Nanobody design against an arachnid acylphosphatase

The target is an acylphosphatase from an arachnid, or possibly one domain of it. The site is a helical surface, where hydrophobic side chains lie beside charged ones, together with a serine-rich loop near the N terminus.

Target sequence: MYTSTAISSASTYHVSSISSSSPINRVLVQIDFEVFGDFSGVYFTKYAKEMSEKLGLKGWVMLSRRGTVIGQIQGEKEKIDEMALWLRLQGSPGSRIEHANFTNWQIIDSITYRNFSIRF

Starting nanobody (VHH): EVQLVESGGGLVKPGGSLRLSCAASGFTISSYYMAWFRQAPGKEREFVSAISKSGVIYYADSVKGRFTISRDNAKNSLYLQMNSLRAEDTAVYYCARLGSVSLSFSVSDVDYWGQGTLVTVSS

This is the structural model for those sequences.
């Protein structure tokens, strides 16, 4: 008998490439992220919320005390991959992204956030 | 058979505009990341812009604010609106279908190329 602890499992996730084609299987995934760069006056958390909502993702984002953008996202793996690319490569207009870390990757049974929110 | 056919290139003065089109056949463009690349004389082919399956848009820093990528899923076509053109934008522009997506959008991500359309920006 399996006791599922998928939500509590943690793994390191590196986005070096993703499939361009649509996947056959859809799984729900959770990851944490931290984005490093210069985010002064660029409304990064607002744009991240808008992008997450466009992709159907739930979770949260905030500007950390050390000036990084941190958060957690949940949703279909394909959309999580798209959001991870956006966080690494583009971000909000005018942002300078140095790098992004994605951690605590896990398959989840269900989405546990009701919406996507900006935390303070 | 996968085909990508670019059109809309030509000669334009600095500050001018052109709109490139890419007609795709043999696949559905909304099922892939699609991109524009360009190759200036004597240079390597470089990334210009991409659009994801979900419509998330990416630009190279050199073209941000001047170029706009779009697609029309009903016509199975990709577009690049190029405004405020500069001499350094002179290149052959290629429509591309990506098989994978690296974090830097490199030529190694491309599984099919179009034949290219020449854009010349000259006074």
């Amino acid at each position: 008998m399996y006791t599922s602890t998928a939500i509590s499992s943690a793994s390191t996730y590196h986005v070096s490439s993703i499939s361009s084609s649509s996947p056959i299987n859809r799984v729900l995934v959770q990851i944490d992220f931290e984005v490093f760069g210069d985010f002064s006056g660029v409304y990064f958390t607002k744009y991240a919320k808008e992008m997450s909502e466009k992709l159907g993702l739930k979770g949260w984002v905030m500007l950390s005390r050390r000036g990084t953008v941190i958060g957690q996202i949940q949703g279909e793996k394909e959309k999580i991959d798209e959001m991870a690319l956006w966080l690494r490569l583009q971000g909000s207009p005018g942002s300078r992204i140095e790098h992004a870390n994605f951690t605590n990757w896990q398959i989840i049974d269900s989405i546990t956030y009701r919406n996507f929110s900006i935390r303070f | 058979e996968v085909q990508l056919v670019e059109s809309g290139g030509g000669l334009v003065k600095p500050g001018g505009s052109l709109r490139l089109s890419c007609a795709a056949s043999g696949f559905t463009i909304s099922s892939y990341y699609m991109a524009w690349f360009r190759q200036a004389p004597g240079k390597e082919r470089e990334f210009v812009s991409a659009i994801s399956k979900s419509g998330v848009i990416y630009y190279a820093d050199s073209v941000k604010g001047r170029f706009t990528i779009s697609r029309d899923n009903a016509k199975n076509s990709l577009y690049l609106q190029m405004n405020s053109l500069r001499a350094e934008d002179t290149a052959v522009y290629y429509c591309a279908r990506l098989g994978s997506v690296s974090l830097s959008f490199s030529v190694s991500d491309v599984d099919y190329w179009g034949q290219g359309t020449l854009v010349t920006v000259s006074s």

All structures and binding effects described here are computed; none is measured. Residues are numbered sequentially along each chain, not by an antibody scheme.

At the start, the binder's CDR2 lies against the helices. Its Ser52, Lys53 and Ser54 meet the target's charged patch of Glu78, Lys79 and Glu82, while its Val56 and Tyr58 rest around target Trp86. CDR1 and CDR3 contact the loop, and CDR3 also reaches target Leu85 and Leu89. Each step alters the incumbent, the best design so far, and is compared with it.

Step 1. Alanine in place of Ser31 in CDR1, with isoleucine in place of Ser54 in CDR2, is computed to be unfavorable. Ser31 only grazes the target loop, whereas Ser54 hydrogen-bonds to target Lys79 and Glu82. The variant has no reliable pose. Losing a hydroxyl beside those charges is a plausible cost, but the two replacements cannot be separated.

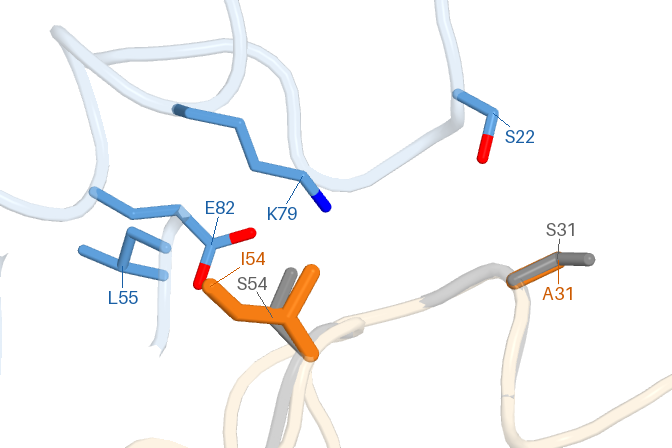
Isoleucine in place of Ser54 and alanine in place of Ser31, overlaid on the earlier pose, with old side chains gray, new ones orange and target Ser22, Leu55, Lys79 and Glu82 blue. Dashes in these pictures mark polar contacts in a single prediction; the text goes by what most predictions agree on, which may be fewer bonds.

Step 2. With glutamate in place of Leu98 and arginine in place of Ser102, both in CDR3, the modelled interaction gets much weaker. Leu98 bonds through its backbone to target Ser20, and Ser102 sits loosely between the target's loop and its Leu85 and Leu89. These largely uncharged surroundings may accommodate new charges poorly, though there is no dependable pose to inspect.

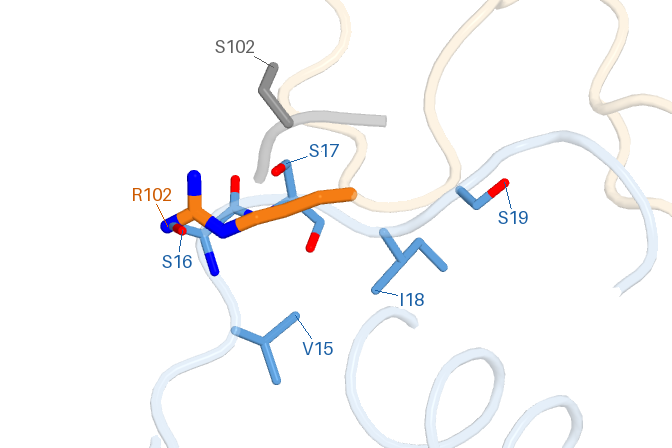
Arginine in place of Ser102, overlaid on the earlier pose beside target residues Val15 to Ser19.

Step 3. Leucine in place of Ile57 in CDR2 and aspartate in place of Leu103 in CDR3 have a large positive predicted effect, and both enter the incumbent. Position 57 loses its backbone hydrogen bond to target Gln90. Position 103 trades packing against target Val15, Ser16, Leu85 and Arg88 for contact with Thr12 and a backbone bond to Arg88. The binder shifts: its Tyr33 moves from target Ile18 and Ser20 to Ser17, and its Ser31 gains a main-chain bond with target Ser19. The benefit may come from this reseating, and neither replacement can take sole credit.

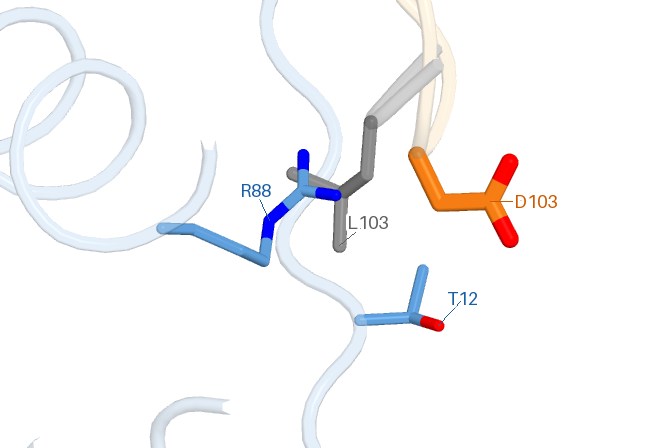
Aspartate in place of Leu103 near target Thr12 and Arg88, with the old binder overlaid on the new pose.

Step 4. Histidine in place of Asp103 makes the design less likely to bind, by the model. The backbone bond to target Arg88 survives, but contact with Thr12 goes, and the pose shifts so that CDR1 loses its bonds to target Ser17 and Ser19. A small acidic side chain may suit the neighborhood of the arginine better than a ring does.

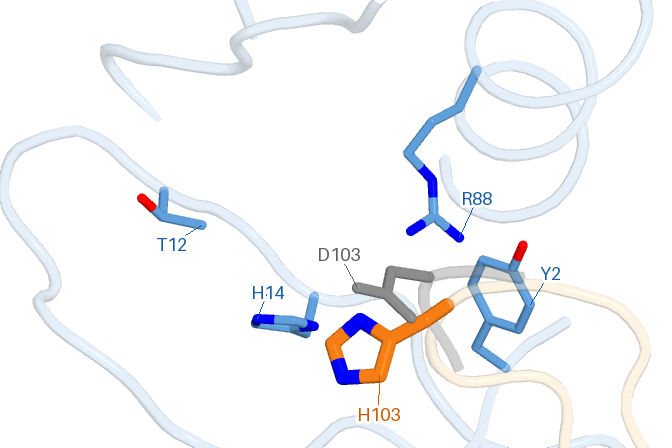
Histidine in place of Asp103, with target Tyr2, Thr12, His14 and Arg88.

Step 5. Lysine in place of Ser52 in CDR2 is computed to be strongly unfavorable. The serine hydrogen-bonds to target Glu82. Lysine could in principle pair with that carboxylate, yet the variant cannot be placed with confidence, which suggests that the space fits only a short side chain.

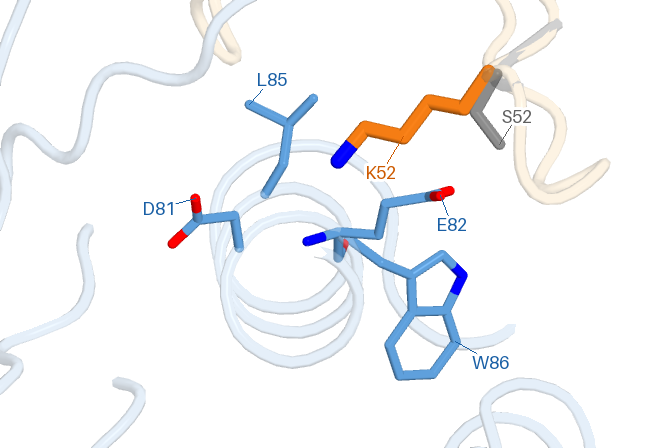
Lysine in place of Ser52, overlaid on the earlier pose near target Asp81, Glu82, Leu85 and Trp86.

Step 6. With lysine in place of Tyr58 in CDR2, the predicted effect is strongly negative. The tyrosine lies against target Leu85, Trp86, Leu89 and Gln90 and hydrogen-bonds to the Trp86 backbone. No convincing pose emerges for lysine, whose flexible, charged side chain is probably a poor cover for this mostly hydrophobic patch.

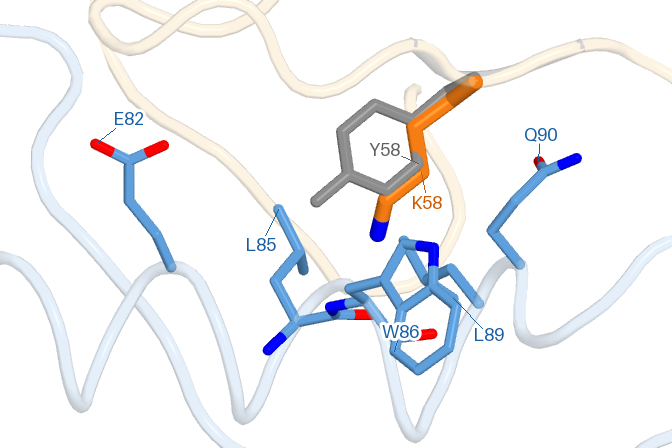
Lysine in place of Tyr58, overlaid on the earlier pose by target Leu85, Trp86, Leu89 and Gln90.

Step 7. Alanine in place of Tyr58 makes the modelled interaction much weaker. Of the ring's target partners, only Leu89 stays in reach. The losses spread: binder Val56 leaves target Met51, and binder Tyr33 and Tyr59 lose backbone bonds to target Ser17 and Gln90. The ring's bulk appears to support the surrounding interface.

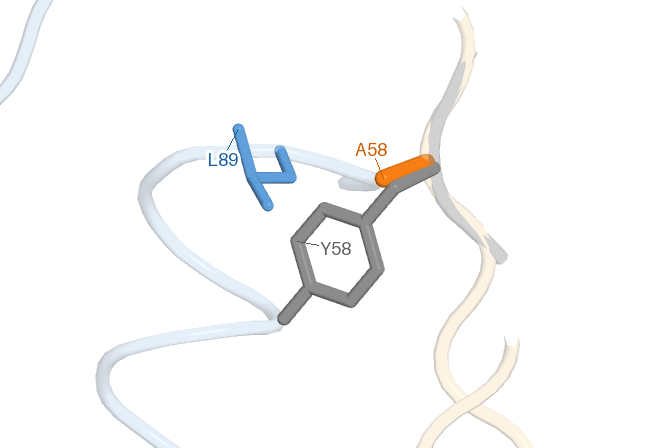
Alanine in place of Tyr58 beside target Leu89, with the old binder overlaid on the new pose.

Step 8. Asparagine in place of Tyr58 leaves the nanobody far less likely to bind, by the model. Its placement becomes uncertain. An amide can form hydrogen bonds, but that seems no substitute for a broad nonpolar face against target Leu85 and Trp86.

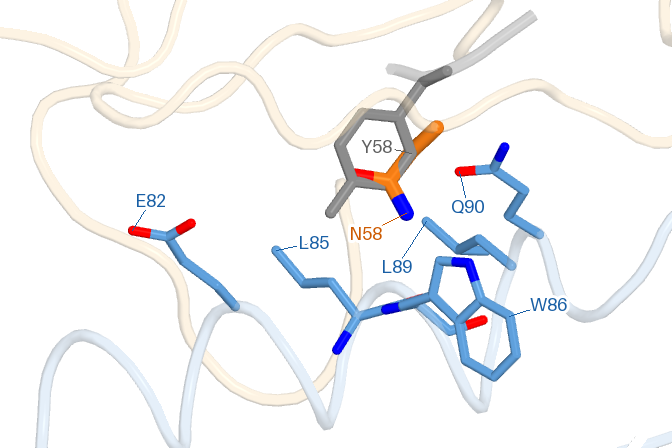
Asparagine in place of Tyr58, with target Glu82, Leu85, Trp86, Leu89 and Gln90.

Step 9. Phenylalanine in place of Tyr59 in CDR2 is computed to be about neutral, so the incumbent keeps tyrosine. Both residues bond to target Gln90 through their backbone, which would explain why the hydroxyl matters little.

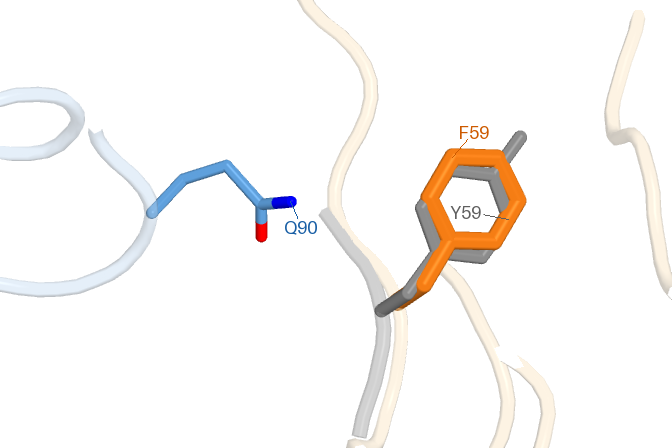
Phenylalanine in place of Tyr59, next to target Gln90.

Step 10. With leucine in place of Val56 in CDR2, the modelled interaction is essentially unchanged, and valine stays. Leucine keeps the packing against target Met51 and Trp86 and extends to Lys54 and Leu55. There seems to be room for either aliphatic residue, but the added contact brings no evident advantage.

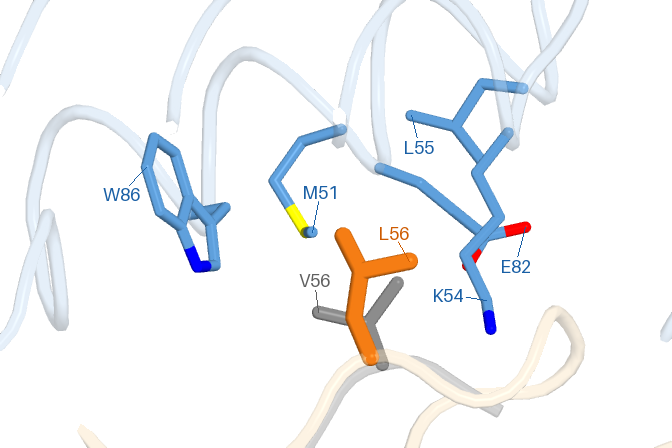
Leucine in place of Val56, among target Met51, Lys54, Leu55 and Trp86.

Step 11. Arginine in place of both Ser31 and Ser54 has a large negative predicted effect. Arg31 retains the main-chain bond with target Ser19. Arg54 gives up serine's hydrogen bonds and lies against target Leu55 and Lys79, bringing like charges together. Bonds from binder Tyr58 to target Trp86 and binder Ser102 to target Arg88 also disappear. Repulsion at position 54 is a reasonable suspect, although this step does not isolate it.

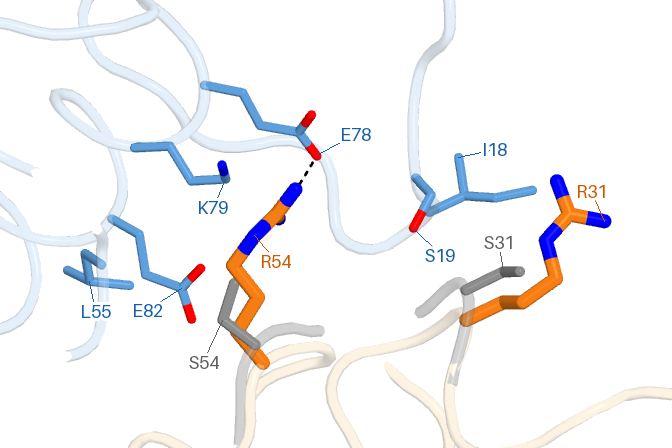
Arginine in place of Ser54 and Ser31, with target Ile18, Ser19, Leu55, Lys79 and Glu82.

Step 12. Alanine in place of Tyr32 and arginine in place of Tyr33, both in CDR1, are computed to be highly unfavorable. In the incumbent, Tyr32 touches target Ile18, and Tyr33 rests on target Val15, Ser17 and Leu85. The variant finds no trustworthy pose. Lost aromatic packing, a charge beside nonpolar residues, or both could be responsible.

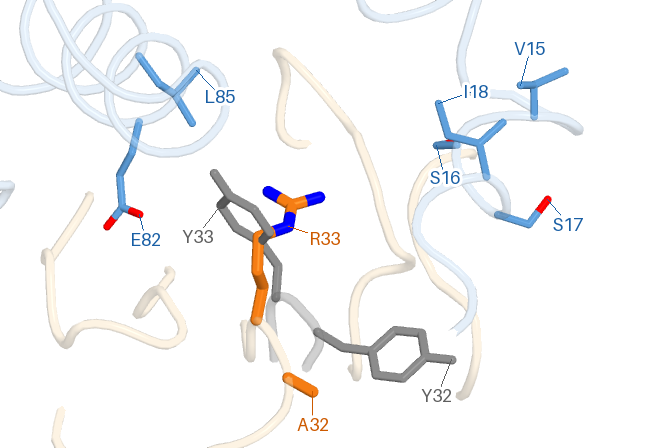
Arginine in place of Tyr33 and alanine in place of Tyr32, near target Val15 to Ile18, Glu82 and Leu85.

Step 13. With tyrosine in place of Ser104 in CDR3, the modelled interaction gets stronger, and this design becomes the incumbent. Serine only brushes target Leu89, whereas the ring covers Val15, Leu85 and Leu89. The pose shifts, and CDR1 loses its bonds to target Ser17 and Ser19. Burying more hydrophobic surface apparently outweighs that loss.

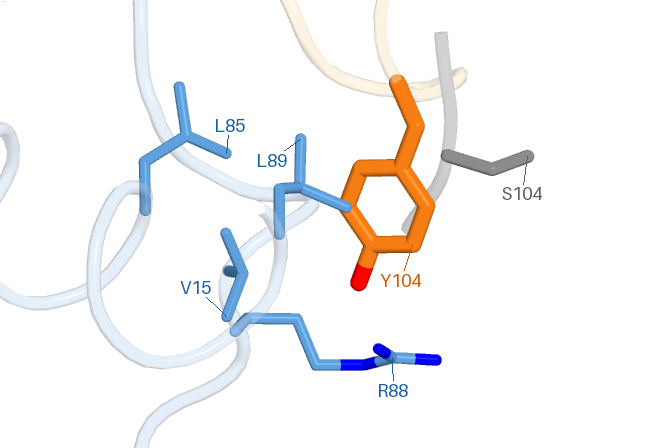
Tyrosine in place of Ser104, with target Val15, Leu85, Arg88 and Leu89.

Step 14. Aspartate in place of Lys53 in CDR2 makes binding far less likely, by the model. The lysine forms a salt bridge with target Glu78 and hydrogen-bonds to the backbone of Ser20 and Ser21, linking helix and loop. Aspartate cannot donate those bonds and would face a like charge, which may be why no reliable pose is found.

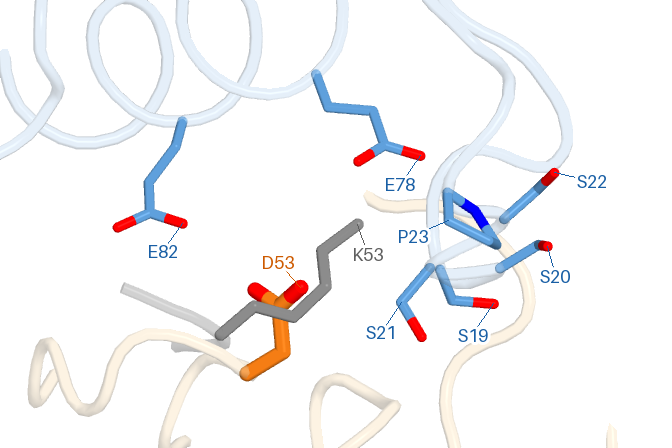
Aspartate in place of Lys53, with target Ser19 to Pro23, Glu78 and Glu82.

Step 15. For histidine in place of Leu98 with leucine in place of Val101, both in CDR3, the predicted effect is strongly negative. Leu98 makes a backbone bond to target Ser20, and Val101 sits against target Ile18 and Leu85. Either replacement might disturb the shape of CDR3, but the variant's pose is uncertain and the contacts do not settle the cause.

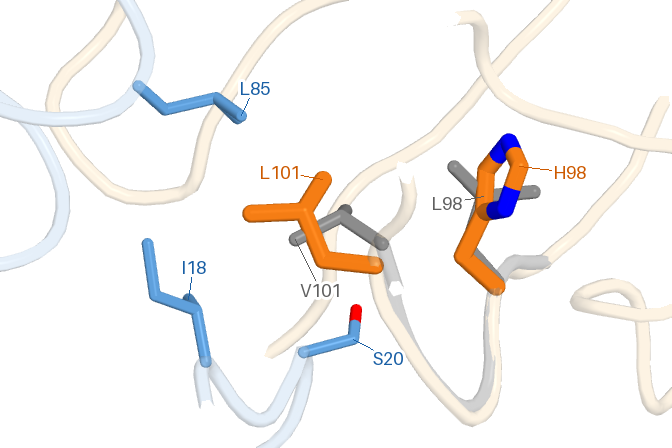
Leucine in place of Val101 and histidine in place of Leu98, overlaid on the earlier pose near target Ile18, Ser20 and Leu85.

Step 16. Isoleucine in place of Tyr104 weakens the modelled interaction. It loses target Val15 and Leu85 and scarcely reaches Leu89. Hydrogen bonds regained from binder Ser54 to target Lys79 and from the binder's Asp103 backbone to target Arg88 do not compensate. Hydrophobicity alone seems insufficient here without the ring's reach.

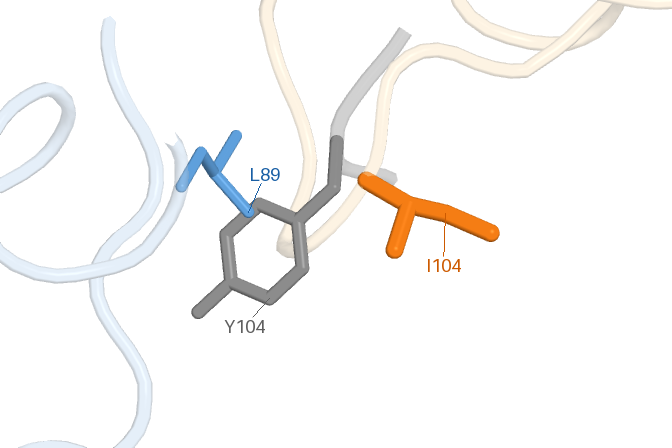
Isoleucine in place of Tyr104 beside target Leu89, with the old binder overlaid on the new pose.

Step 17. Phenylalanine in place of Tyr58 is computed to be favorable and joins the incumbent. The ring stays on target Leu85, Trp86 and Gln90, giving up Leu89 and the bond to the Trp86 backbone. As the pose shifts, binder Ser52 gains packing against target Glu82, and binder Val56 against target Leu55. Read with steps 6 to 8, this points to the ring as the essential feature; removing its hydroxyl may let CDR2 settle more closely.

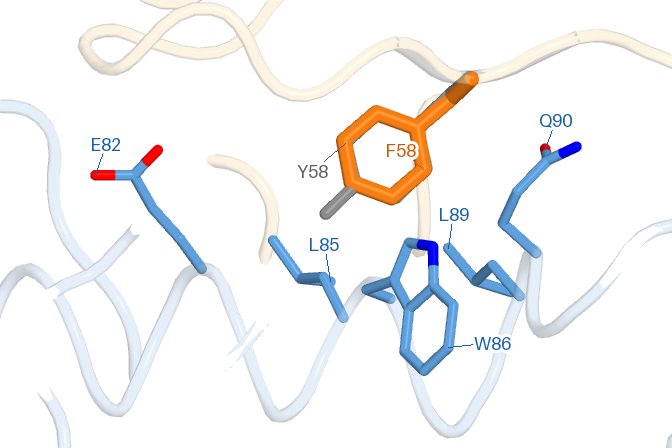
Phenylalanine in place of Tyr58 near target Glu82, Leu85, Trp86, Leu89 and Gln90, with the old binder overlaid on the new pose.

Step 18. With arginine in place of Ser54, now on its own, the modelled interaction gets much weaker. The serine holds target Glu82 through both backbone and side chain, and the variant has no dependable pose. This supports the suspicion from step 11 that a long cation fits poorly near target Lys79.

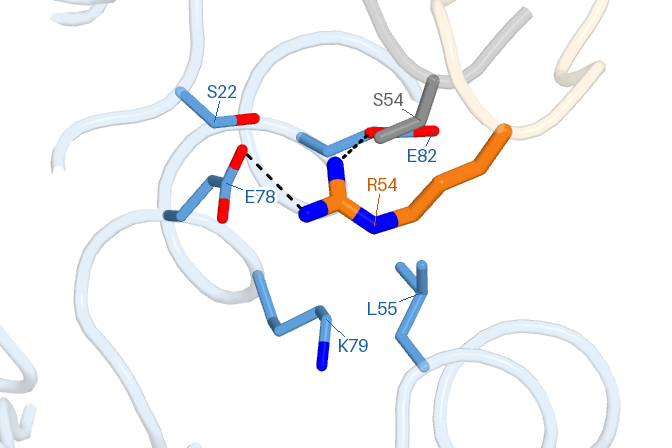
Arginine in place of Ser54, with target Ser22, Leu55, Glu78, Lys79 and Glu82.

The best design overall comes from step 17. It carries leucine in place of Ile57, phenylalanine in place of Tyr58, aspartate in place of Leu103 and tyrosine in place of Ser104. By the model, it is far more likely to bind than the starting nanobody, and its interface is predicted with confidence.

Final sequence: EVQLVESGGGLVKPGGSLRLSCAASGFTISSYYMAWFRQAPGKEREFVSAISKSGVLFYADSVKGRFTISRDNAKNSLYLQMNSLRAEDTAVYYCARLGSVSDYFSVSDVDYWGQGTLVTVSS

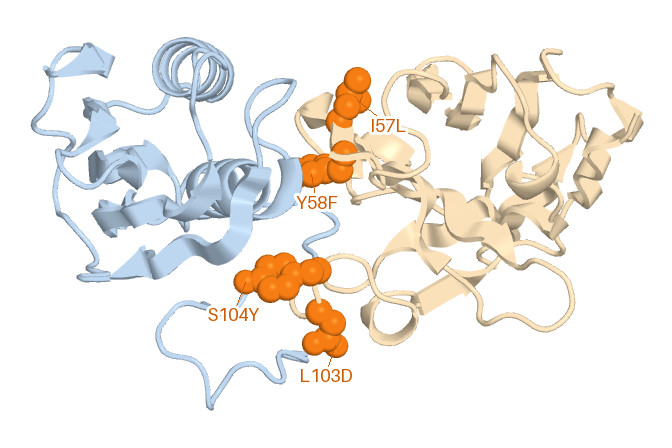
The whole final complex, with the target pale blue, the binder pale orange and the side chains that differ from the start as orange spheres.

The predictions favor a binder that covers the target's Leu85, Trp86 and Leu89 with aromatic rings: phenylalanine at 58 and tyrosine at 104, supported by the binder's Tyr33, Val101 and Phe105. Valine or leucine at 56 covers target Met51. At the charged patch, they favor keeping binder Lys53 opposite target Glu78 and small hydrogen-bonding serines at 52 and 54 opposite target Glu82. Position 59 acts through its backbone and accepts either ring tried. Aspartate is preferred to histidine at 103, though its original gain came together with leucine at 57, and neither makes a notable contact in the final pose.

The predictions disfavor long cations at 52 or 54, an acid at 53, and loss of the ring at 58 or 104. The paired replacements tried at 32 and 33, and at 98 with 101 or 102, also fare poorly. Contacts with the serine-rich loop come and go as the pose shifts, and in the end the modelled interface rests on the helices.